# Mutating a minibinder against glucose 1-dehydrogenase 1

The target is glucose 1-dehydrogenase 1 from Candidatus Nitrosocosmicus franklandus.

Target sequence: MDMNIQQTSNESDNMAPSGKVAVVTGSSKGIGRAIALSFAKAESSEYSAIVINSRKIEEAEKVVEEIKSISKCEAIAISGDVAKEEDCIKLIEETVKKFNRIDVLVNNAGIQKEIPFTETTLQDWYNIISVDLTGPFVCSREAVKQMKLQKNPTGDV

Starting binder sequence: PTDQEWGEMIVRSLPRNLLANAAFYSEEMARLIAERYVAIFRDNPVLEGIAKRNGEEIIRAARDAH

Backbone model:
Amino acid sequence: MDMNIQQTSNESDNMAPSGKVAVVTGSSKGIGRAIALSFAKAESSEYSAIVINSRKIEEAEKVVEEIKSISKCEAIAISGDVAKEEDCIKLIEETVKKFNRIDVLVNNAGIQKEIPFTETTLQDWYNIISVDLTGPFVCSREAVKQMKLQKNPTGDV
Amino acid sequence: PTDQEWGEMIVRSLPRNLLANAAFYSEEMARLIAERYVAIFRDNPVLEGIAKRNGEEIIRAARDAH
């Protein structure tokens, strides 16, 4: 199948390249951190900025420093709890304020606590729904609202 | 992309996080979570259909983890 899009390394393809901006929720440790670092290690010019999110800003800032030490990507830390709608909105708003776009959202934050069904309290239920479903929904909604405004809307959620 | 295409992106992306966490859900919890996920799309039959299929995957993943 012939593609109309061609990727080359000649100088005509290097005119002021704009890399992607990625947001990874829950990215101060574990799989989220690994995803963020892999974006930073991607071929130069694919990602220009990576946003690290954690409930604890200090932990996110450590990953920001790691990214800066291994790549030329910009990186910032934005604290927030994806269980809170206002924090999801803030995360996307601050990303857009800083970088003027968002291209990739990884909804990585999750509750990793196994609870037998008969021992699951109503509070456990609300926590699971808020973090694992509602938060990703709100973050995705806000990211898509921004992606629809961008002239190259190739967003990935 | 059209509004429908953006909706399809969201309906397909939401279950990724749920699937990644499925090992932590009892099968009963996975069914309840899947119902809440599907309900987000109740007013759009195309998206609801996609959501129902994805919900079954989440339930199966939780069952298989236990």
């Amino acid at each position: 199948m012939d593609m109309n899009i061609q990727q080359t390394s000649n100088e005509s393809d290097n005119m002021a390249p704009s890399g992607k901006v990625a947001v990874v929720t829950g990215s101060s440790k574990g799989i989220g951190r690994a995803i963020a670092l892999s974006f930073a290690k991607a071929e130069s010019s694919e990602y220009s900025a990576i946003v690290i999110n954690s409930r604890k800003i200090e932990e996110a800032e450590k990953v920001v420093e790691e990214i800066k030490s291994i790549s030329k990507c910009e990186a910032i830390a934005i604290s927030g709890d994806v269980a809170k709608e206002e924090d999801c909105i803030k995360l996307i708003e601050e990303t857009v304020k800083k970088f003027n776009r968002i291209d990739v959202l990884v909804n990585n934050a999750g509750i990793q606590k196994e609870i037998p069904f008969t021992e699951t309290t109503l509070q456990d239920w609300y926590n699971i729904i808020s973090v694992d479903l509602t938060g990703p929904f709100v973050c995705s909604r806000e990211a898509v609202k921004q992606m629809k405004l961008q002239k190259n809307p190739t967003g990935d959620v | 992309p059209t509004d429908q295409e953006w909706g399809e992106m969201i309906v397909r992306s939401l279950p990724r996080n749920l699937l990644a966490n499925a090992a932590f859900y009892s099968e009963e919890m996975a069914r309840l979570i899947a119902e809440r996920y599907v309900a987000i799309f109740r007013d759009n039959p195309v998206l609801e259909g996609i959501a129902k299929r994805n919900g079954e995957e989440i339930i199966r993943a939780a069952r298989d983890a236990h």

Every structure and binding outcome here is computed rather than measured.

## Round 1

We begin with isoleucine in place of the binder's Leu18 and tryptophan in place of Tyr37. Both original residues rest on target Leu133, and Leu18 also meets target Asp132. Is this pair a predicted upgrade over the starting design?

Result: No, it's a large downgrade. The model cannot place the binder reliably, so there are no new contacts to inspect. Reshaping the side chains around target Leu133 may spoil the fit, but we cannot blame either mutation alone. We keep the starting design.

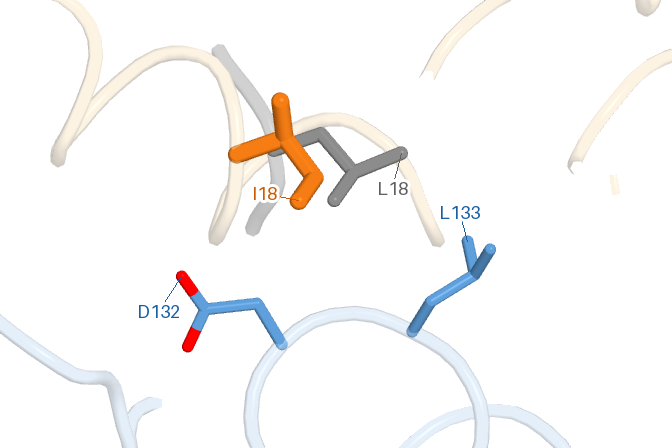
Isoleucine (orange) in place of binder Leu18 (gray), with target Asp132 and Leu133 (blue). Only one of the repeated predictions is pictured each time, with dashes for its possible hydrogen bonds; the text goes by what most predictions agree on, which may be fewer bonds.

## Round 2

The binder's Phe24 lies against Gln112, Lys113 and Glu114 in a target loop. Is a variant with glutamate in place of Phe24 expected to improve binding?

Result: No, it's a long step backward, and no dependable bound arrangement emerges. Glutamate removes a broad ring and brings negative charge toward target Glu114, either of which could explain the loss. Phe24 stays.

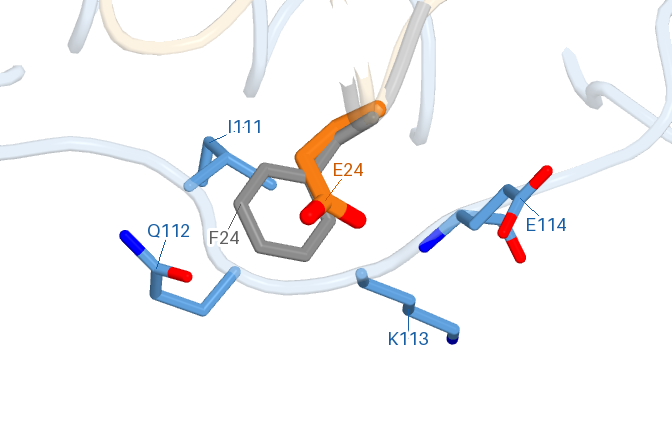
Glutamate in place of binder Phe24, with target Ile111, Gln112, Lys113 and Glu114.

## Round 3

Arg36, in the binder's second helix, leans on target Trp125 and Ile129. Would glutamate in place of Arg36 help or hurt the modelled interaction?

Result: It helps, and this becomes the best design so far. Glutamate touches the same residues, while binder Ile33 gains contact with target Ile129 and binder Asn17 loses its hydrogen bond to the backbone of target Asp132. The site may prefer a shorter or negatively charged side chain, though the contacts do not show why.

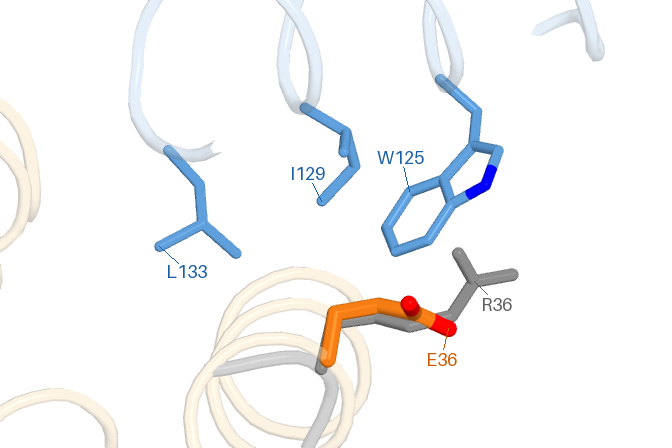
Glutamate in place of binder Arg36, with target Trp125, Ile129 and Leu133.

## Round 4

In the binder's first helix, Ile10 sits against target Ser140 and Val144. With tyrosine in place of Ile10, would predicted binding be better or worse than for the best design so far?

Result: Far worse, so Ile10 stays. Tyrosine keeps target Ser140 but trades Val144 for Phe137. Binder Pro1 and Trp6 also lose target Pro153, and binder Met9 loses target Val157. The larger ring probably nudges this end of the helix away from the target loop.

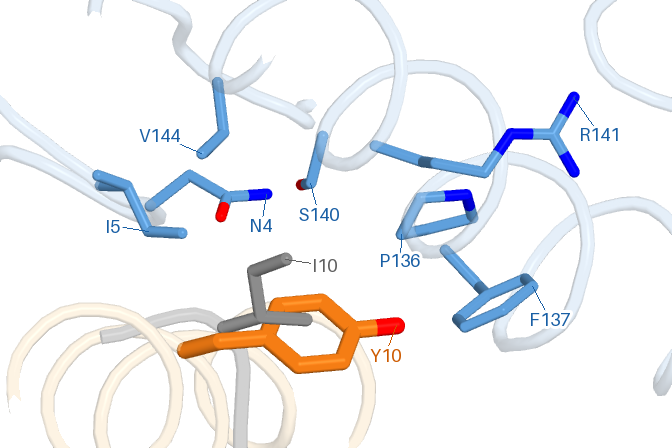
Tyrosine in place of binder Ile10, with target residues including Phe137, Ser140 and Val144.

## Round 5

Asn54, in the binder's third helix, makes no lasting contact with the target. Is leucine in place of Asn54 an upgrade for predicted binding?

Result: Yes, it's an upgrade, and we carry it forward. Leucine has no regular target partner either, although binder Ile10 now reaches target Phe137. Leucine favors helices more than asparagine does, so it may work indirectly by steadying the binder's fold.

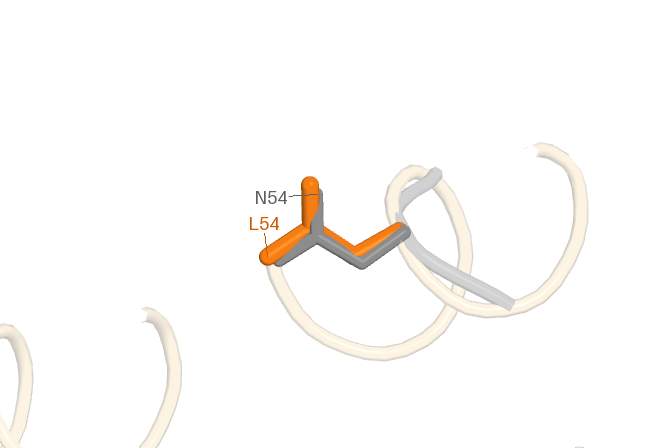
Leucine in place of binder Asn54, with no target residue near enough to show.

## Round 6

Consider leucine in place of the binder's Pro1 and tyrosine in place of Asp3. The proline touches target Pro153, and the aspartate forms a salt bridge with target Lys148. Is this variant a predicted improvement over the best design so far?

Result: No, it's a big step backward, and both mutations are dropped. Leucine only grazes target Lys151, and tyrosine brushes Lys148 with no salt bridge. Binder Trp6 and Ser13 lose their packing against target Pro153 and Val157, respectively. The start of the binder seems to loosen, though we cannot separate the two mutations' effects.

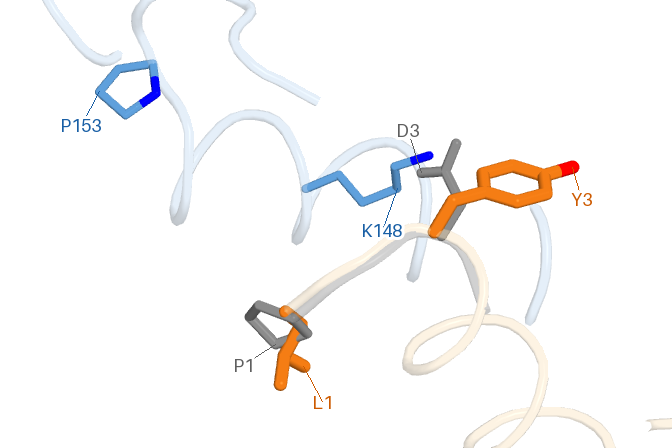
Leucine in place of binder Pro1 and tyrosine in place of Asp3, with target Lys148 and Pro153.

## Round 7

Return to the binder's Phe24, lying along target Gln112, Lys113 and Glu114. Would tyrosine in place of Phe24 help or hurt the computed interaction?

Result: Neither, really, so we keep phenylalanine. Tyrosine covers the same loop residues. Set beside the glutamate result, this suggests that the aromatic ring does the useful work and an added hydroxyl matters little.

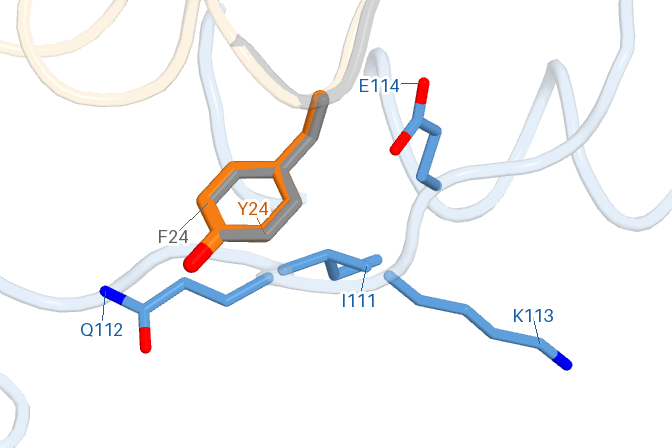
Tyrosine in place of binder Phe24, with target Ile111, Gln112, Lys113 and Glu114.

## Round 8

Now take alanine in place of Pro15, in the binder's first helix, and glutamine in place of Glu56, in its third. Neither original residue consistently touches the target. Would this variant be expected to bind better or worse?

Result: Better, and both mutations join the best design so far. The contacts do not explain it: neither new residue engages the target steadily, binder Ile10 loses target Phe137, and binder Asn21 loses its hydrogen bond to target Asp132. Removing a proline may regularize the helix, but the charge change could matter as much.

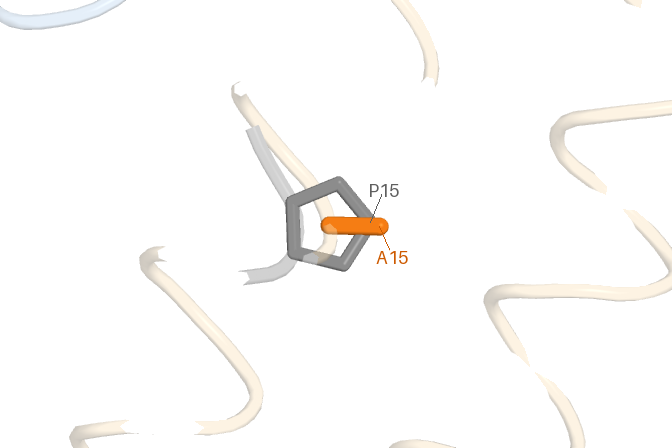
Alanine in place of binder Pro15, with no target residue near enough to show.

## Round 9

The binder's Tyr37 rests on target Leu133. Is phenylalanine in place of Tyr37 an upgrade for modelled binding?

Result: No, it's a sideways move, and tyrosine remains. Phenylalanine meets the same leucine, so the hydroxyl appears dispensable against this nonpolar partner.

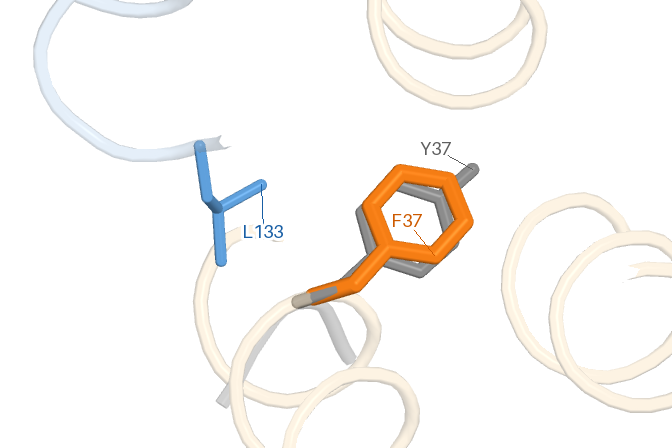
Phenylalanine in place of binder Tyr37, with target Leu133.

## Round 10

The binder's Trp6 spreads across target Val144, Met147, Lys148, Pro153 and Thr154. Is a variant with glutamate in place of Trp6 an improvement in predicted binding?

Result: No, it's a major step backward, so Trp6 stays. Glutamate keeps target Val144 and Lys148, even forming a salt bridge with the lysine, but gives up the rest. Binder Met9 and Ile10 lose contacts too, although binder Leu32 gains target Phe117. A charge pair apparently cannot replace a large ring spanning the target's helix and loop.

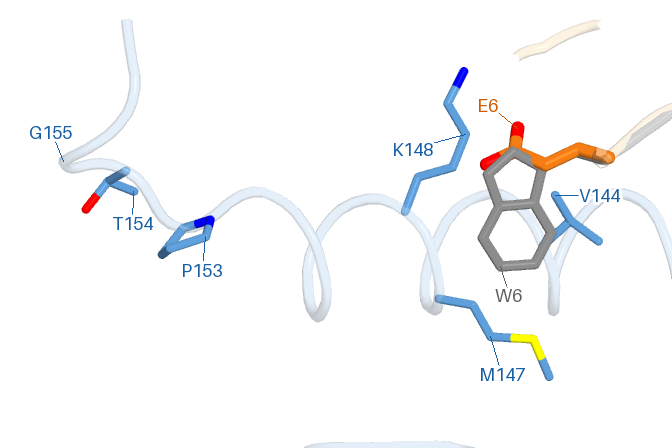
Glutamate in place of binder Trp6, with target residues including Val144, Met147, Lys148 and Pro153.

## Round 11

The binder's Glu36, adopted earlier, lies against target Trp125 and Ile129. Would aspartate in place of Glu36 help or hurt the predicted interaction?

Result: Neither, really, and we keep glutamate. The shorter aspartate only skims target Trp125, Ile129 and Leu133. Since that costs little, the earlier gain probably owes more to negative charge, or to removing arginine, than to close packing.

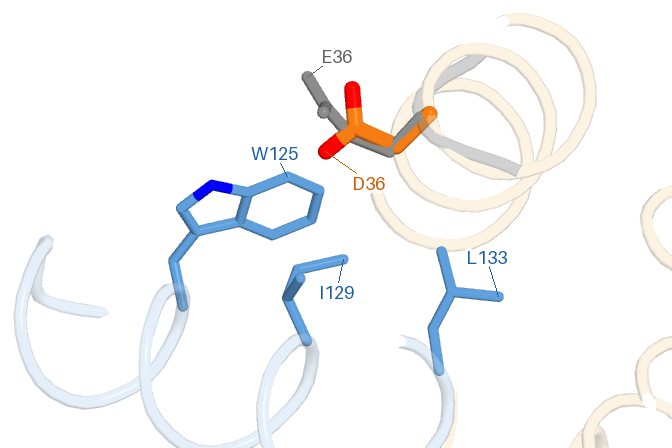
Aspartate in place of binder Glu36, with target Trp125, Ile129 and Leu133.

## Round 12

Met29, in the binder's second helix, reaches target Phe117, Thr120 and Trp125. With leucine in place of Met29, would computed binding be better or worse?

Result: About the same, so methionine stays. Leucine retains only target Trp125, but binder Leu32 picks up target Phe117. Neighboring hydrophobic residues may be able to share the job of covering this patch.

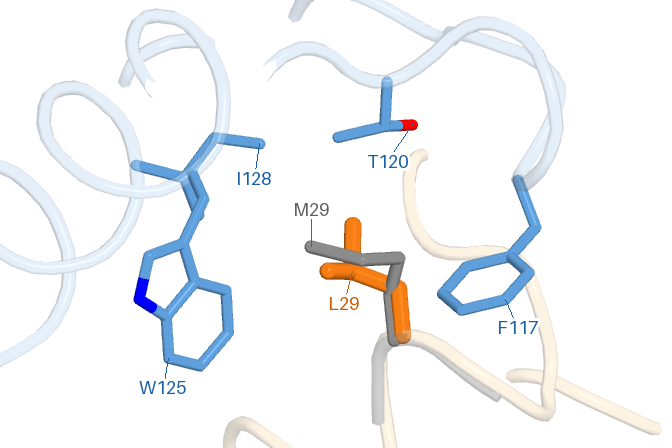
Leucine in place of binder Met29, with target Phe117, Thr120, Trp125 and Ile128.

## Round 13

Here we have glutamine in place of the binder's Phe24 and tryptophan in place of Glu36. The phenylalanine covers target Gln112 through Glu114, and the glutamate meets target Trp125 and Ile129. Is the pair a predicted upgrade?

Result: No, it's a downgrade, and neither is kept. Glutamine touches target Gln112 and hydrogen bonds to the backbone of Ile111 and Lys113, while tryptophan keeps glutamate's partners. The new bonds may not repay the lost phenylalanine ring, or losing the acid at position 36 may be the problem.

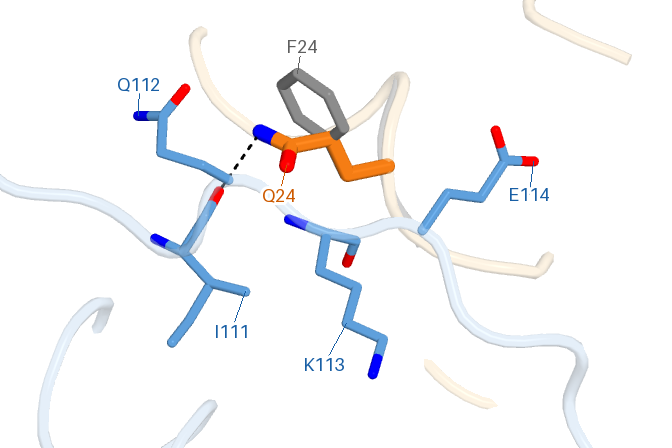
Glutamine in place of binder Phe24, with target Ile111, Gln112, Lys113 and Glu114.

## Round 14

Next come valine in place of the binder's Leu14 and isoleucine in place of Glu36. The leucine sits on target Pro136 and Phe137, the glutamate on target Trp125 and Ile129. Is this variant expected to improve on the best design so far?

Result: No, it's a large step backward, and we discard it. Valine keeps leucine's partners, while isoleucine trades target Ile129 for Leu133. Binder Ile10 gains target Phe137, and binder Ser13 and Asn17 reach target Asn107, so added contacts need not mean a better design. Both new side chains branch near the backbone, which may unsettle their helices.

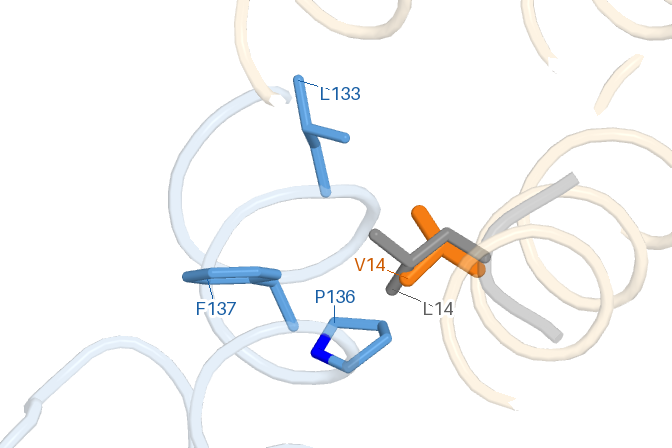
Valine in place of binder Leu14, with target Leu133, Pro136 and Phe137.

## Round 15

The binder's small Ser13 nestles against target Val157 and hydrogen bonds to its backbone. Would arginine in place of Ser13 help or hurt the modelled interaction?

Result: It hurts badly, so serine stays. Arginine preserves those interactions, and binder Asn21 and Leu32 gain contacts. However, binder Trp6, Met9 and Ile10 lose target Thr154, Gly155 and Ser140, respectively. Making room for the long, charged side chain probably disturbs the first helix's fit.

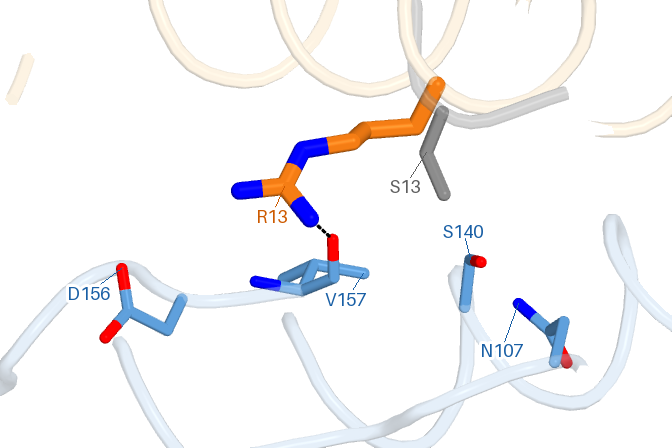
Arginine in place of binder Ser13, with target Asn107, Ser140, Asp156 and Val157.

## Round 16

Consider phenylalanine in place of the binder's Leu14 and leucine in place of Ile33. Leu14 touches target Pro136 and Phe137, and Ile33 touches target Trp125. Would this variant be predicted to bind better or worse?

Result: Far worse, and both are dropped. The new residues keep the old partners, with phenylalanine adding target Ser140 and leucine adding target Ile128. Yet binder Trp6, Ile10 and Leu18 lose target Thr154, Ser140 and Leu133, respectively. The ring may act as a wedge, though the mutation at position 33 could also contribute.

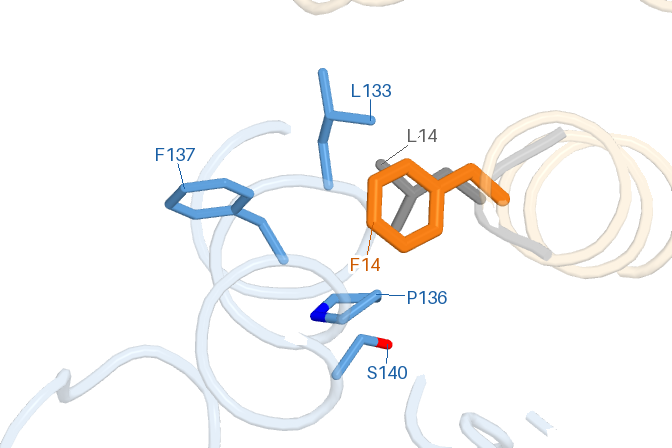
Phenylalanine in place of binder Leu14, with target Leu133, Pro136, Phe137 and Ser140.

## Round 17

Recall the salt bridge between binder Asp3 and target Lys148. Is glutamine in place of Asp3 an upgrade for computed binding?

Result: No, it's a sideways move, and aspartate remains. Glutamine hydrogen bonds to the same lysine, suggesting that a neutral polar partner can serve about as well as a charged one.

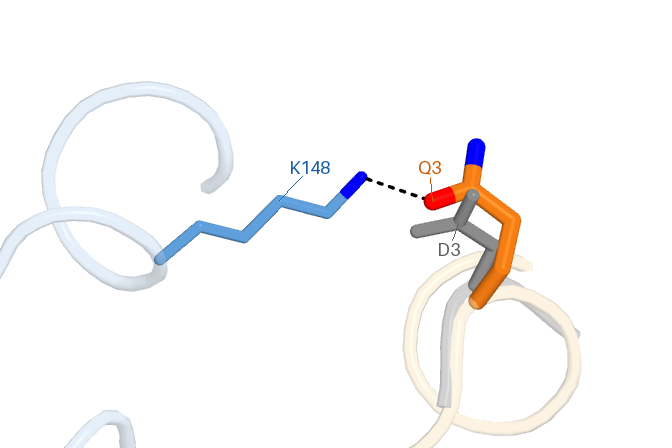
Glutamine in place of binder Asp3, with target Lys148.

## Round 18

Ile40, in the binder's second helix, contacts target Leu133 and Phe137. Is a variant with threonine in place of Ile40 a predicted improvement?

Result: No, it's on par, so we keep isoleucine. Threonine holds on to target Phe137, while both it and binder Leu18 lose target Leu133. Its similar branched shape may preserve enough of the fit.

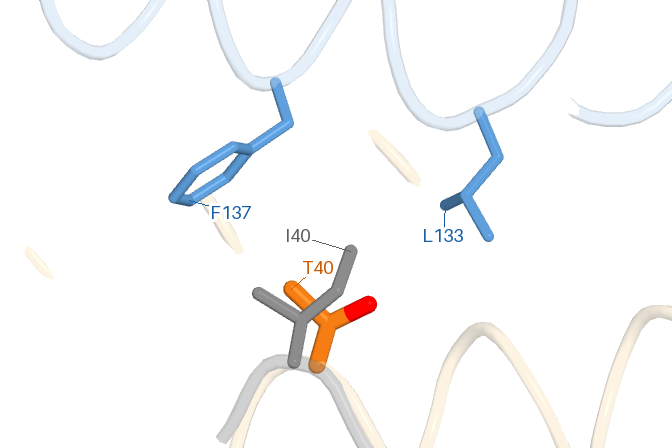
Threonine in place of binder Ile40, with target Leu133 and Phe137.

## The best design and what the target wants

The best design overall comes from round 8 and is predicted to bind far better than the start, with a confidently modelled interface. It carries alanine in place of Pro15, glutamate in place of Arg36, leucine in place of Asn54 and glutamine in place of Glu56.

Final binder sequence: PTDQEWGEMIVRSLARNLLANAAFYSEEMARLIAEEYVAIFRDNPVLEGIAKRLGQEIIRAARDAH

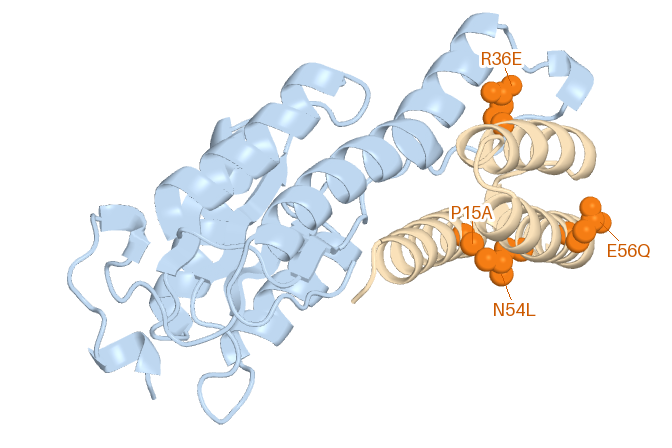
The final complex, with the target pale blue, the binder pale orange and the side chains that differ from the start as orange spheres.

Along the binder's first helix, the predictions favor closely matched sizes. Trp6 supplies a broad ring between target Val144 and Pro153, and small Ser13 fits against target Val157. Medium hydrophobic residues at binder positions 10, 14 and 18 follow the target helix from Asp132 to Val144, although the evidence for 14 and 18 comes only from paired mutations. Position 24 does well with phenylalanine or tyrosine against the loop around target Lys113, and position 3 with aspartate or glutamine facing target Lys148.

The binder's second helix covers target Phe117, Trp125 and Leu133 with largely hydrophobic side chains and tolerates modest changes at positions 29, 37 and 40. At position 36, the predictions favor an acidic residue over arginine. They also reward some changes outside the contact surface, possibly through a steadier fold.

To preserve predicted binding, avoid extra bulk at binder positions 10 and 13, be wary of reshaping positions 14 and 18, and do not trade the rings at 6 and 24 for glutamate, even where a new salt bridge is on offer.